The starting design is a 63-residue minibinder set against a bacterial ASCH domain-containing protein.

Target sequence: MLALSIVSPHGSNIASGKKTLEVRSWRPESLPIRDLLIVENSHFLSADNPVDPDGWAVAIVDVEEIHEWQPSEVKAACSNGWEPGYLAWCLSNVRPITNNTPTFNNVAVPAKRKLYDVELLQISQLGFG

Starting binder sequence: QVLSPEEMRERLRRDFGIPDAVVDPDSFSGPLVTLEEVRRFARDYKRARGQAAEFERLARAAQ

In silico complex, binder last:
Amino acid sequence: MLALSIVSPHGSNIASGKKTLEVRSWRPESLPIRDLLIVENSHFLSADNPVDPDGWAVAIVDVEEIHEWQPSEVKAACSNGWEPGYLAWCLSNVRPITNNTPTFNNVAVPAKRKLYDVELLQISQLGFG
Amino acid sequence: QVLSPEEMRERLRRDFGIPDAVVDPDSFSGPLVTLEEVRRFARDYKRARGQAAEFERLARAAQ
Repeated sequence: MLALSIVSPHGSNIASGKKTLEVRSWRPESLPIRDLLIVENSHFLSADNPVDPDGWAVAIVDVEEIHEWQPSEVKAACSNGWEPGYLAWCLSNVRPITNNTPTFNNVAVPAKRKLYDVELLQISQLGFG
Repeated sequence: QVLSPEEMRERLRRDFGIPDAVVDPDSFSGPLVTLEEVRRFARDYKRARGQAAEFERLARAAQ
């Protein structure tokens, strides 16, 4: 299953529907992307520290459209402000992830840079019912 | 305070000794970042390298 990591709290913003655009400087190889797992990391990634083992899955989304990010889309991206040169990944069919308890528990899913694969066995433990 | 990508990199270099090459522009929630996000990045970077005490010292000196 393909995944994209995003720093806290923007994974939760996607899951709640507050954030409808993800802003990236790069494109995926092809569109659409269906069943994209959104993994929220609490610790920033860097070139020297490219994996956060304590990420957690917050939503599954589709990405059917990407366009040049516009100044009118700052709120939709939950961004601090706009600059040219970025792409808006339009998030659709948002499916929040919960476990079978009344509260969200952190389910550890490694967060990595760019688009990466996550094993389906790990995902089956996330409480899809 | 909101910082441009260049201002963010300058603060990371100047205040925390973090080189531009390790900063992934897509690690943040967007191109403009707050000073608090810069400090969180520096904290996470230093802690991952076993340098938590160094981070606390540098963060105090940068105020």

All structures and effects on binding described here are computed predictions, presumably reasonable but not measured.

The binder meets the target mainly through a long loop and its second helix. In the loop, D24 forms a salt bridge with target R113, D26 hydrogen-bonds to target S25 and W26, and P31 rests against target W69, E83 and Y86. Helix 2 lines up R40, F41, D44, Y45, A48 and R49 along the target loop from H43 to N49. Near the binder's N terminus, V2 and P5 touch target N80 and E83, respectively.

The V22D mutant's predicted engagement with the target fades relative to the starting design. In the binder loop, V22 lies against target D48 and shares a backbone hydrogen bond with target A47. Aspartate keeps neither contact, and binder Y45 also loses its hold on D48. A carboxylate is probably unwelcome beside this acidic target residue.

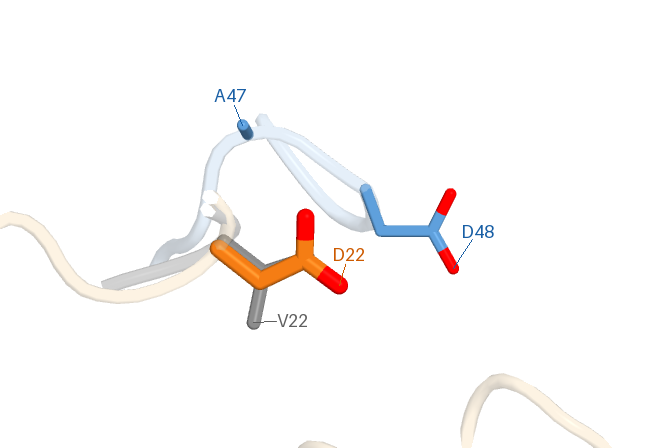
V22D, with the old side chain in gray, the new one in orange, and target A47 and D48 in blue. In every panel, a dashed line is a polar contact in that particular model; only those that persist from model to model count as bonds in the text.

Swapping in L32S is predicted to leave an about equally good binder. Serine preserves this loop position's backbone hydrogen bond to target N80 and its packing against N80 and G81, and adds a bond to the G81 backbone. That polar contact may simply offset the lost leucine bulk. The starting design remains the current lead.

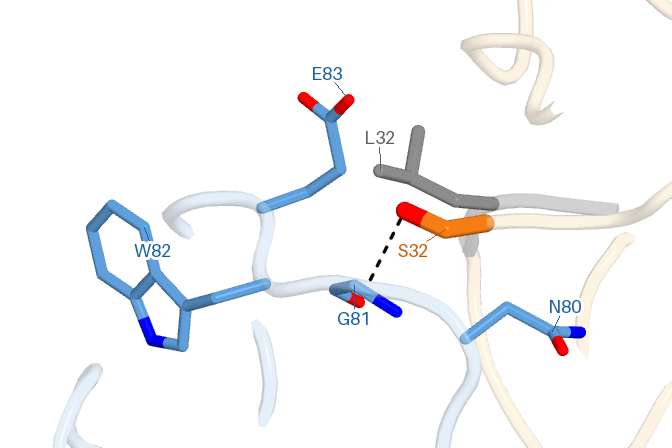
L32S beside target N80, G81, W82 and E83.

The S29R form of the binder is modelled to grip the target far less tightly. Loop residue S29 hydrogen-bonds to target H10, whereas arginine only leans on it, and binder R40 loses its bond to the target S8 backbone. The site seems to suit a small hydroxyl better than a long cation.

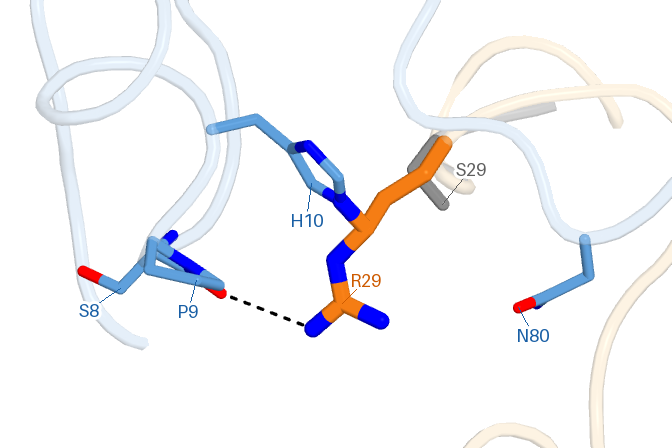
S29R with target S8, P9, H10 and N80.

For T34I, the predicted outcome is a loss of affinity. Both residues at this loop position only graze target N80, so the direct contacts offer no explanation. Elsewhere, binder D26 and R40 lose bonds to the target backbone, which could reflect a shift in the loop.

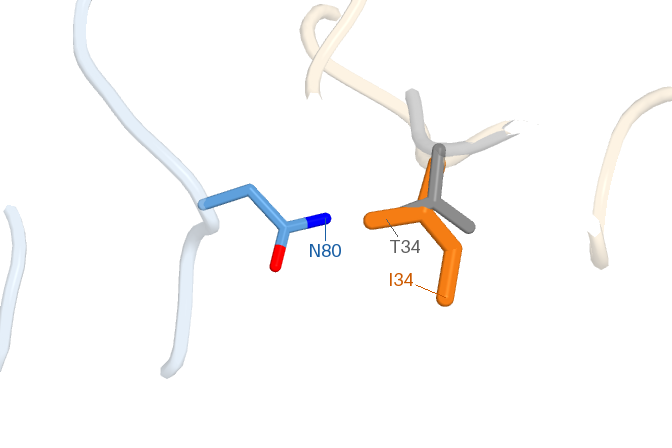
T34I near target N80.

L32H is expected to leave binding about as it is. Histidine keeps the contacts with target N80 and G81 and reaches target E83 with a hydrogen bond. In helix 2, E37 gains contact with target F44 while R40 releases target S8. These changes appear to balance, and the swap is not kept.

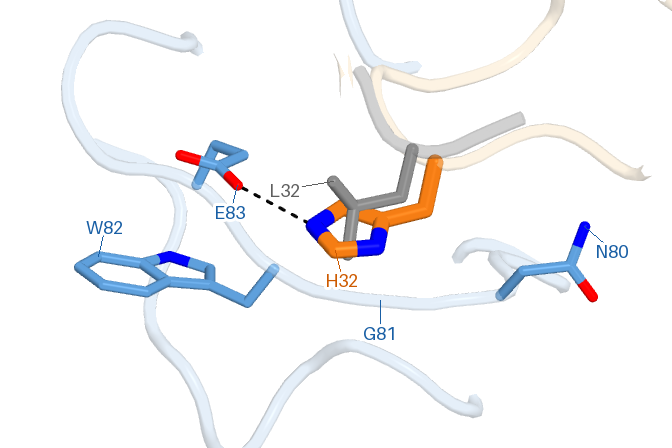
L32H alongside target N80 through E83.

The R40Y mutant's predicted engagement falls sharply. From helix 2, R40 lies against target F44 and donates a hydrogen bond to the target S8 backbone. A rigid aromatic ring is plausibly a poor substitute for that flexible, charged donor, but the mutant cannot be placed reliably on the target, so its contacts are unknown.

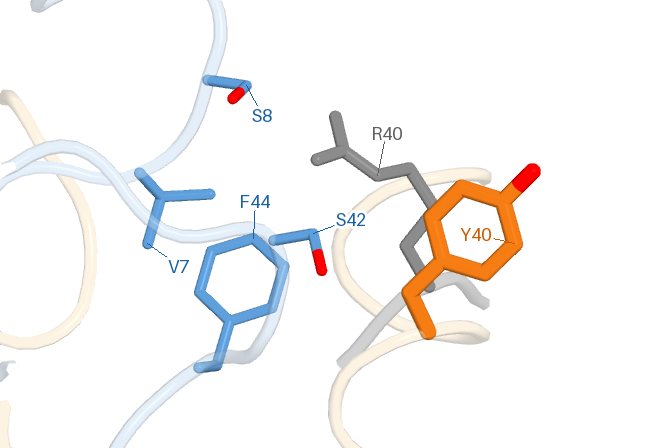
R40Y with target V7, S8, S42 and F44.

Swapping in R40F is predicted to give a weaker binder. Phenylalanine still meets target F44 but has no side-chain donor for target S8, and binder D26 loses its bond to the target S25 backbone. Taken with R40Y, this suggests that aromatic packing does not replace arginine's reach and polarity.

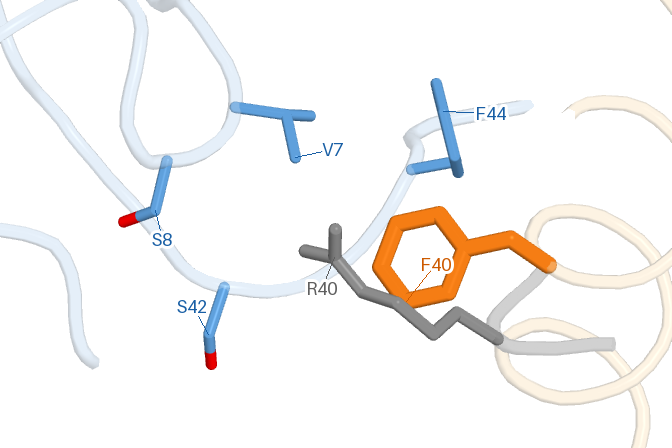
R40F with target V7, S8, S42 and F44.

The F41Y form is modelled to grip the target more tightly and becomes the current lead. In helix 2, F41 contacts target F44 and S46. Tyrosine stays on F44, meets target L45 and hydrogen-bonds to its backbone, while binder S27 and Y45 gain packing nearby. The hydroxyl probably helps by satisfying a backbone group next to the ring. The bond from binder R40 to target S8 disappears here too, so its loss alone need not be harmful.

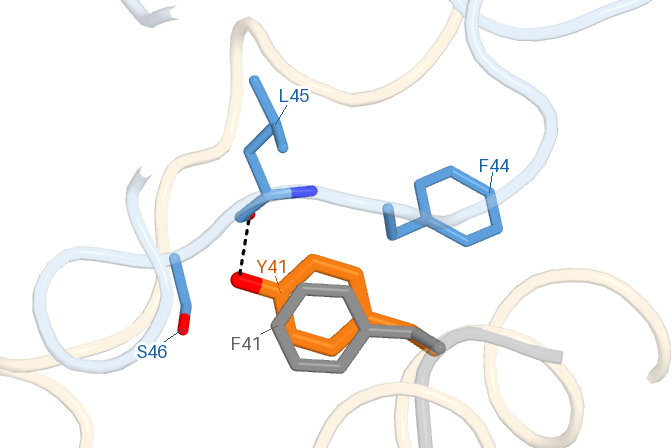
F41Y against target F44, L45 and S46.

For S29H, the predicted outcome is lower affinity than the F41Y lead. In that lead, serine simply rests on target H10. Histidine also reaches target I6 and hydrogen-bonds to target H10, K19 and the A77 backbone, but binder D26 loses its bonds to target S25. As with arginine, a larger residue here seems to disturb contacts elsewhere.

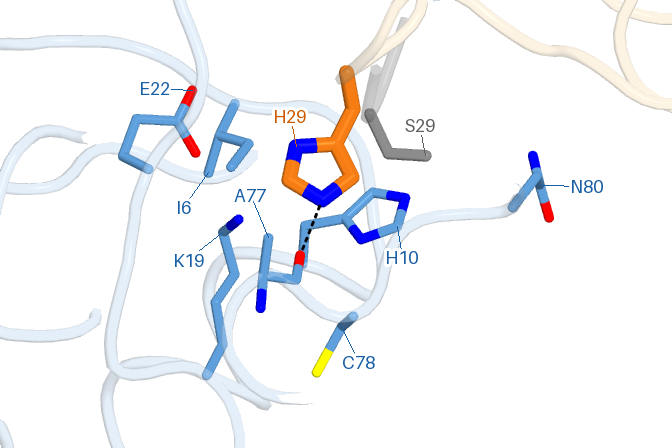
S29H among target I6, H10, K19, E22 and A77.

S27D is expected to improve binding, and it joins F41Y in the current lead. Loop residue S27 touches target L45 and bonds to its backbone. Aspartate keeps the packing and exchanges the bond for a salt bridge with target R113. Binder R40 regains target S8, while binder V22 and D26 lose hydrogen bonds to target A47 and W26, respectively. The charge pairing apparently outweighs these losses.

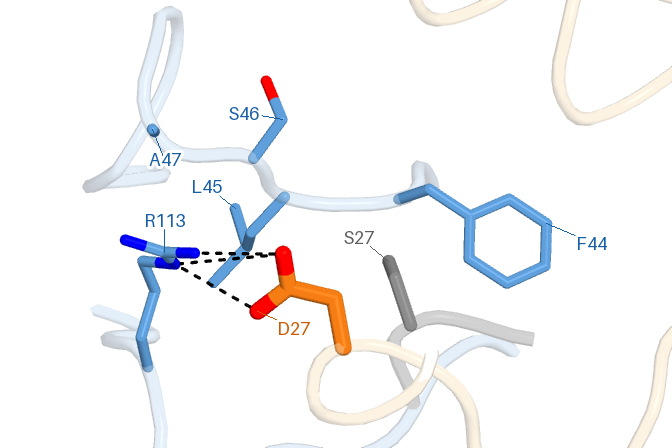
S27D with target F44 through A47 and R113.

The P5R mutant's predicted engagement weakens. In helix 1, proline lies against target E83. Arginine forms a salt bridge with it and hydrogen-bonds to target Y86 and the P84 backbone. However, binder P31 leaves E83, and binder S29 and E37 lose their respective bonds to target E22 and N80. The new contacts may come at the expense of better established ones.

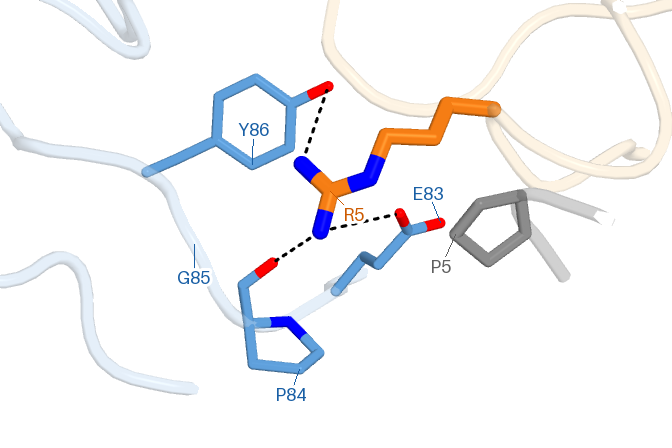
P5R beside target E83, P84, G85 and Y86.

Swapping in L32S on the F41Y/S27D lead is predicted to give a stronger binder, and the swap is carried forward. In this background, leucine sits against target F44 instead of N80 and G81. Serine recovers the backbone hydrogen bond to target N80, touches G81 and bonds to its backbone. A swap that was neutral earlier probably helps now because it restores contacts that the lead had lost.

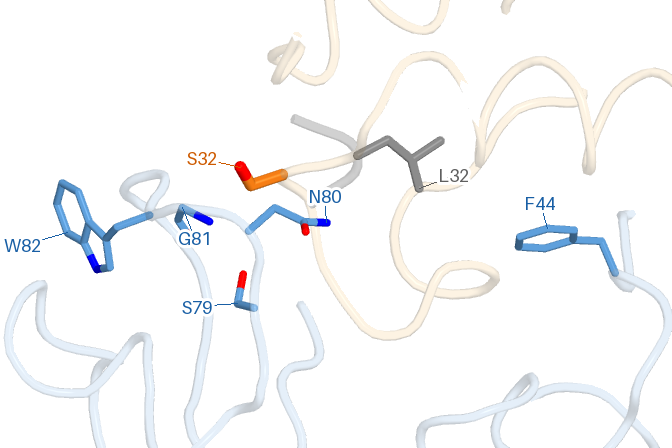
L32S with target F44 and S79 through W82.

The D27A form is modelled to grip far less tightly than the F41Y/S27D/L32S lead. Alanine loses the salt bridge to target R113 and scarcely reaches target L45. The backbone bond between binder V22 and target A47 returns without compensating, which points to the carboxylate as the valuable feature.

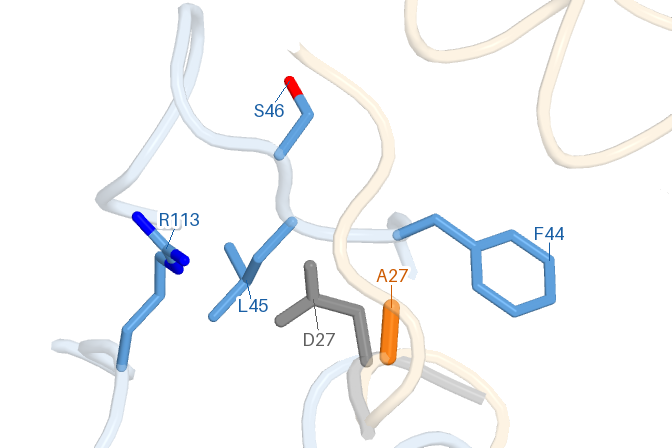
D27A near target F44, L45, S46 and R113.

For the reversion D27S, the predicted outcome is a large loss of affinity. Serine and binder Y41 both regain bonds to the target L45 backbone, and binder V22 again pairs with target A47, but position 27 no longer bridges to target R113. Since neither serine nor alanine substitutes for aspartate, charge appears to matter more than these neutral hydrogen bonds.

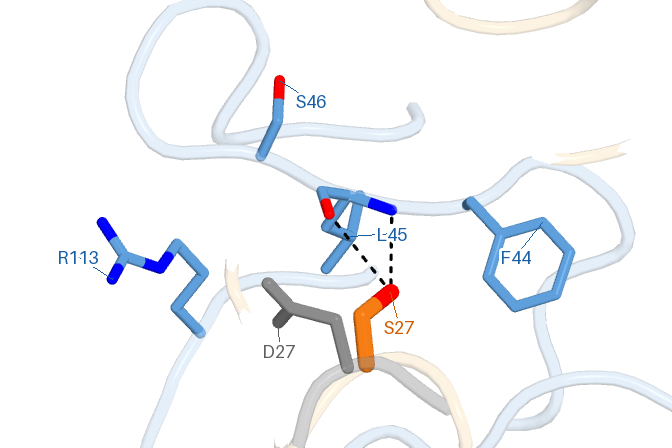
D27S near target F44, L45, S46 and R113.

D44E is expected to weaken binding. Either acid at this helix 2 position contacts target H43 and F44 and bonds to the F44 backbone, so the local contacts do not explain the difference. The longer side chain may shift the binder: its F28 leaves target F44, and its S29 loses target H10 and E22.

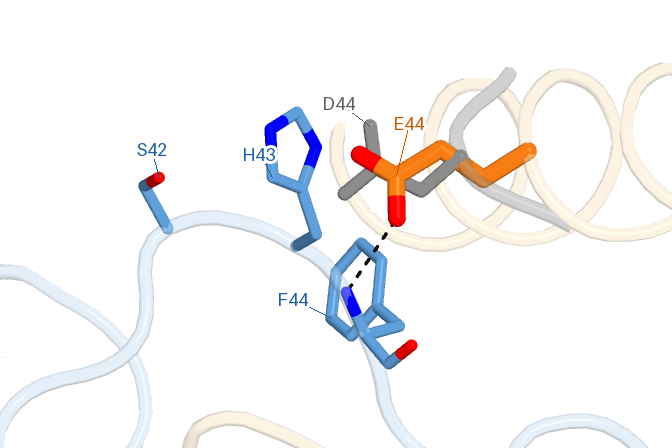
D44E against target S42, H43 and F44.

The S32P mutant's predicted engagement declines. Proline retains the backbone bond to target N80 and spreads across target N80 through E83, but lacks serine's bond to the G81 backbone. Binder R40 also releases target S8, and binder D44 stops packing against target F44. Broader contact seemingly fails to make up for a missing donor or a stiffer loop.

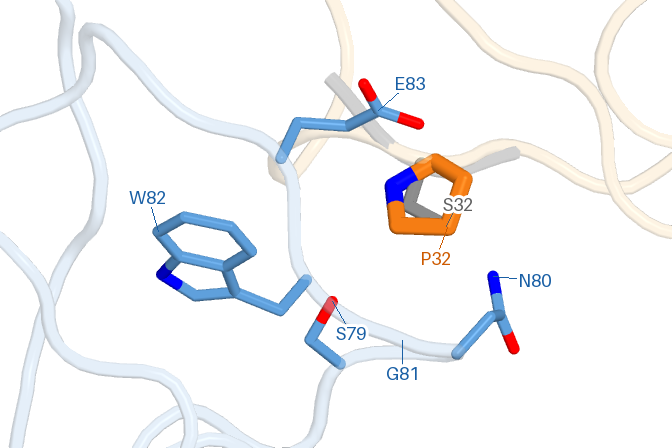
S32P alongside target S79 through E83.

Swapping in D26H is predicted to leave a much weaker binder. In the loop, D26 lies against target R24 and hydrogen-bonds to both the side chain and backbone of target S25. Histidine gives these up and bonds to target W26 through its own backbone. The loop finds other contacts, but binder V22, D27 and S32 each lose one of theirs. A compact acid probably suits this serine and its basic neighbour better than a bulky ring.

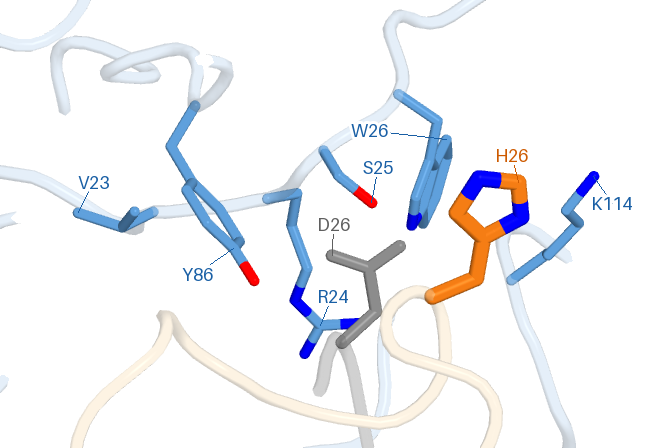
D26H with target V23, R24, S25 and W26.

The Y45V form is modelled to hold the target far more loosely. From helix 2, Y45 lies across target S46 and D48 and hydrogen-bonds to D48. Valine hardly reaches either, and binder R40 and D44 lose contacts as well. The position appears to need tyrosine's length and hydroxyl, and valine's lower helix propensity may add to the cost.

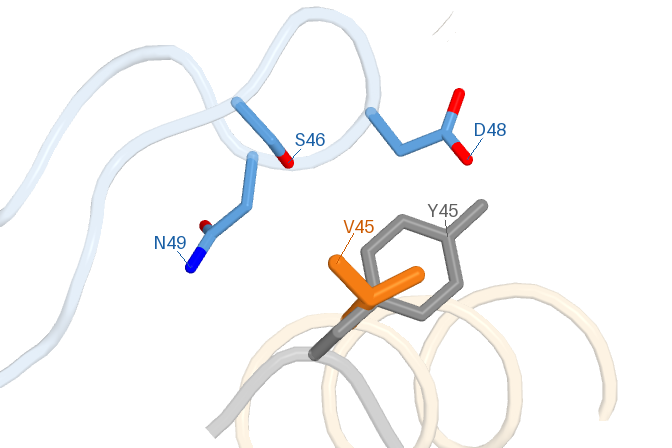
Y45V near target S46, D48 and N49.

For S32D, the predicted outcome is essentially unchanged affinity. Aspartate keeps the backbone bond to target N80 and bonds to the backbone of target W82 in place of G81. It packs more widely but brings its charge close to target E83, and these effects may cancel. Serine is retained.

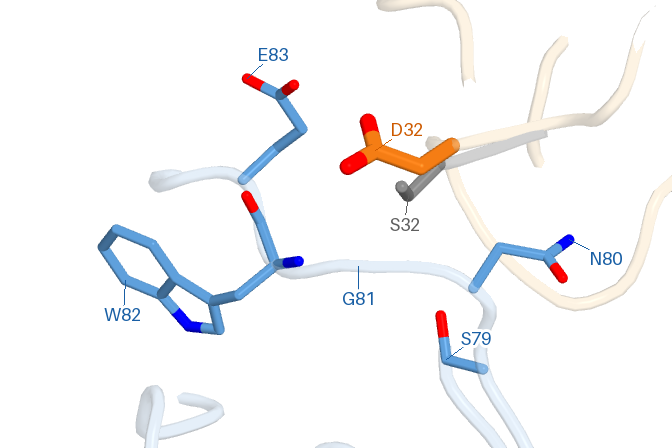
S32D alongside target S79 through E83.

The best design overall is S27D/L32S/F41Y, which has a confidently modelled interface and is predicted to bind far better than the starting design.

Final binder sequence: QVLSPEEMRERLRRDFGIPDAVVDPDDFSGPSVTLEEVRRYARDYKRARGQAAEFERLARAAQ

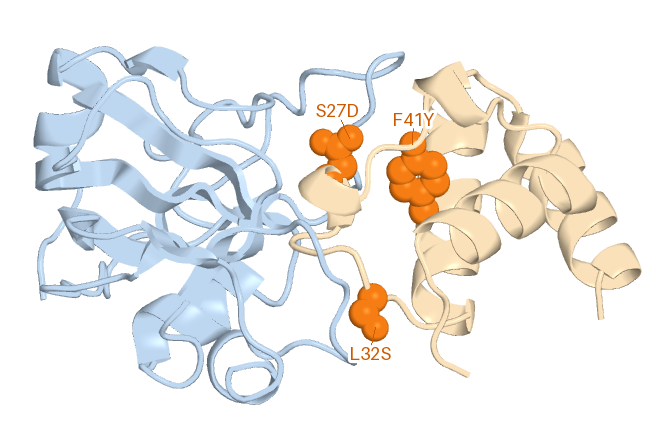
The final complex, with the target in pale blue, the binder in pale orange, and the S27D, L32S and F41Y side chains as orange spheres.

Against this target, the predictions favor an acidic binder loop, with D24 and D27 paired with target R113 and D26 bonded to target S25. They also favor a small serine at binder position 29, beside target H10. Position 32 is more tolerant and depends on its background, with serine or aspartate serving about equally along target N80 to W82 in the final design. On helix 2, the preferred residues are arginine at 40, tyrosine at 41 and aspartate at 44, all gathered around target F44, and tyrosine at 45 reaching target D48. Binder Y41 keeps only its F44 packing in the final model, so the lasting role of its hydroxyl is uncertain.

Within the binder, the predictions disfavor removing the acid at 26 or 27, enlarging 29, lengthening 44 or shortening 45. They also count against aromatics at 40, aspartate at 22, proline at 32, isoleucine at 34 and arginine at 5. New contacts at a swapped residue are an unreliable guide by themselves, and should be weighed against what the rest of the interface gives up.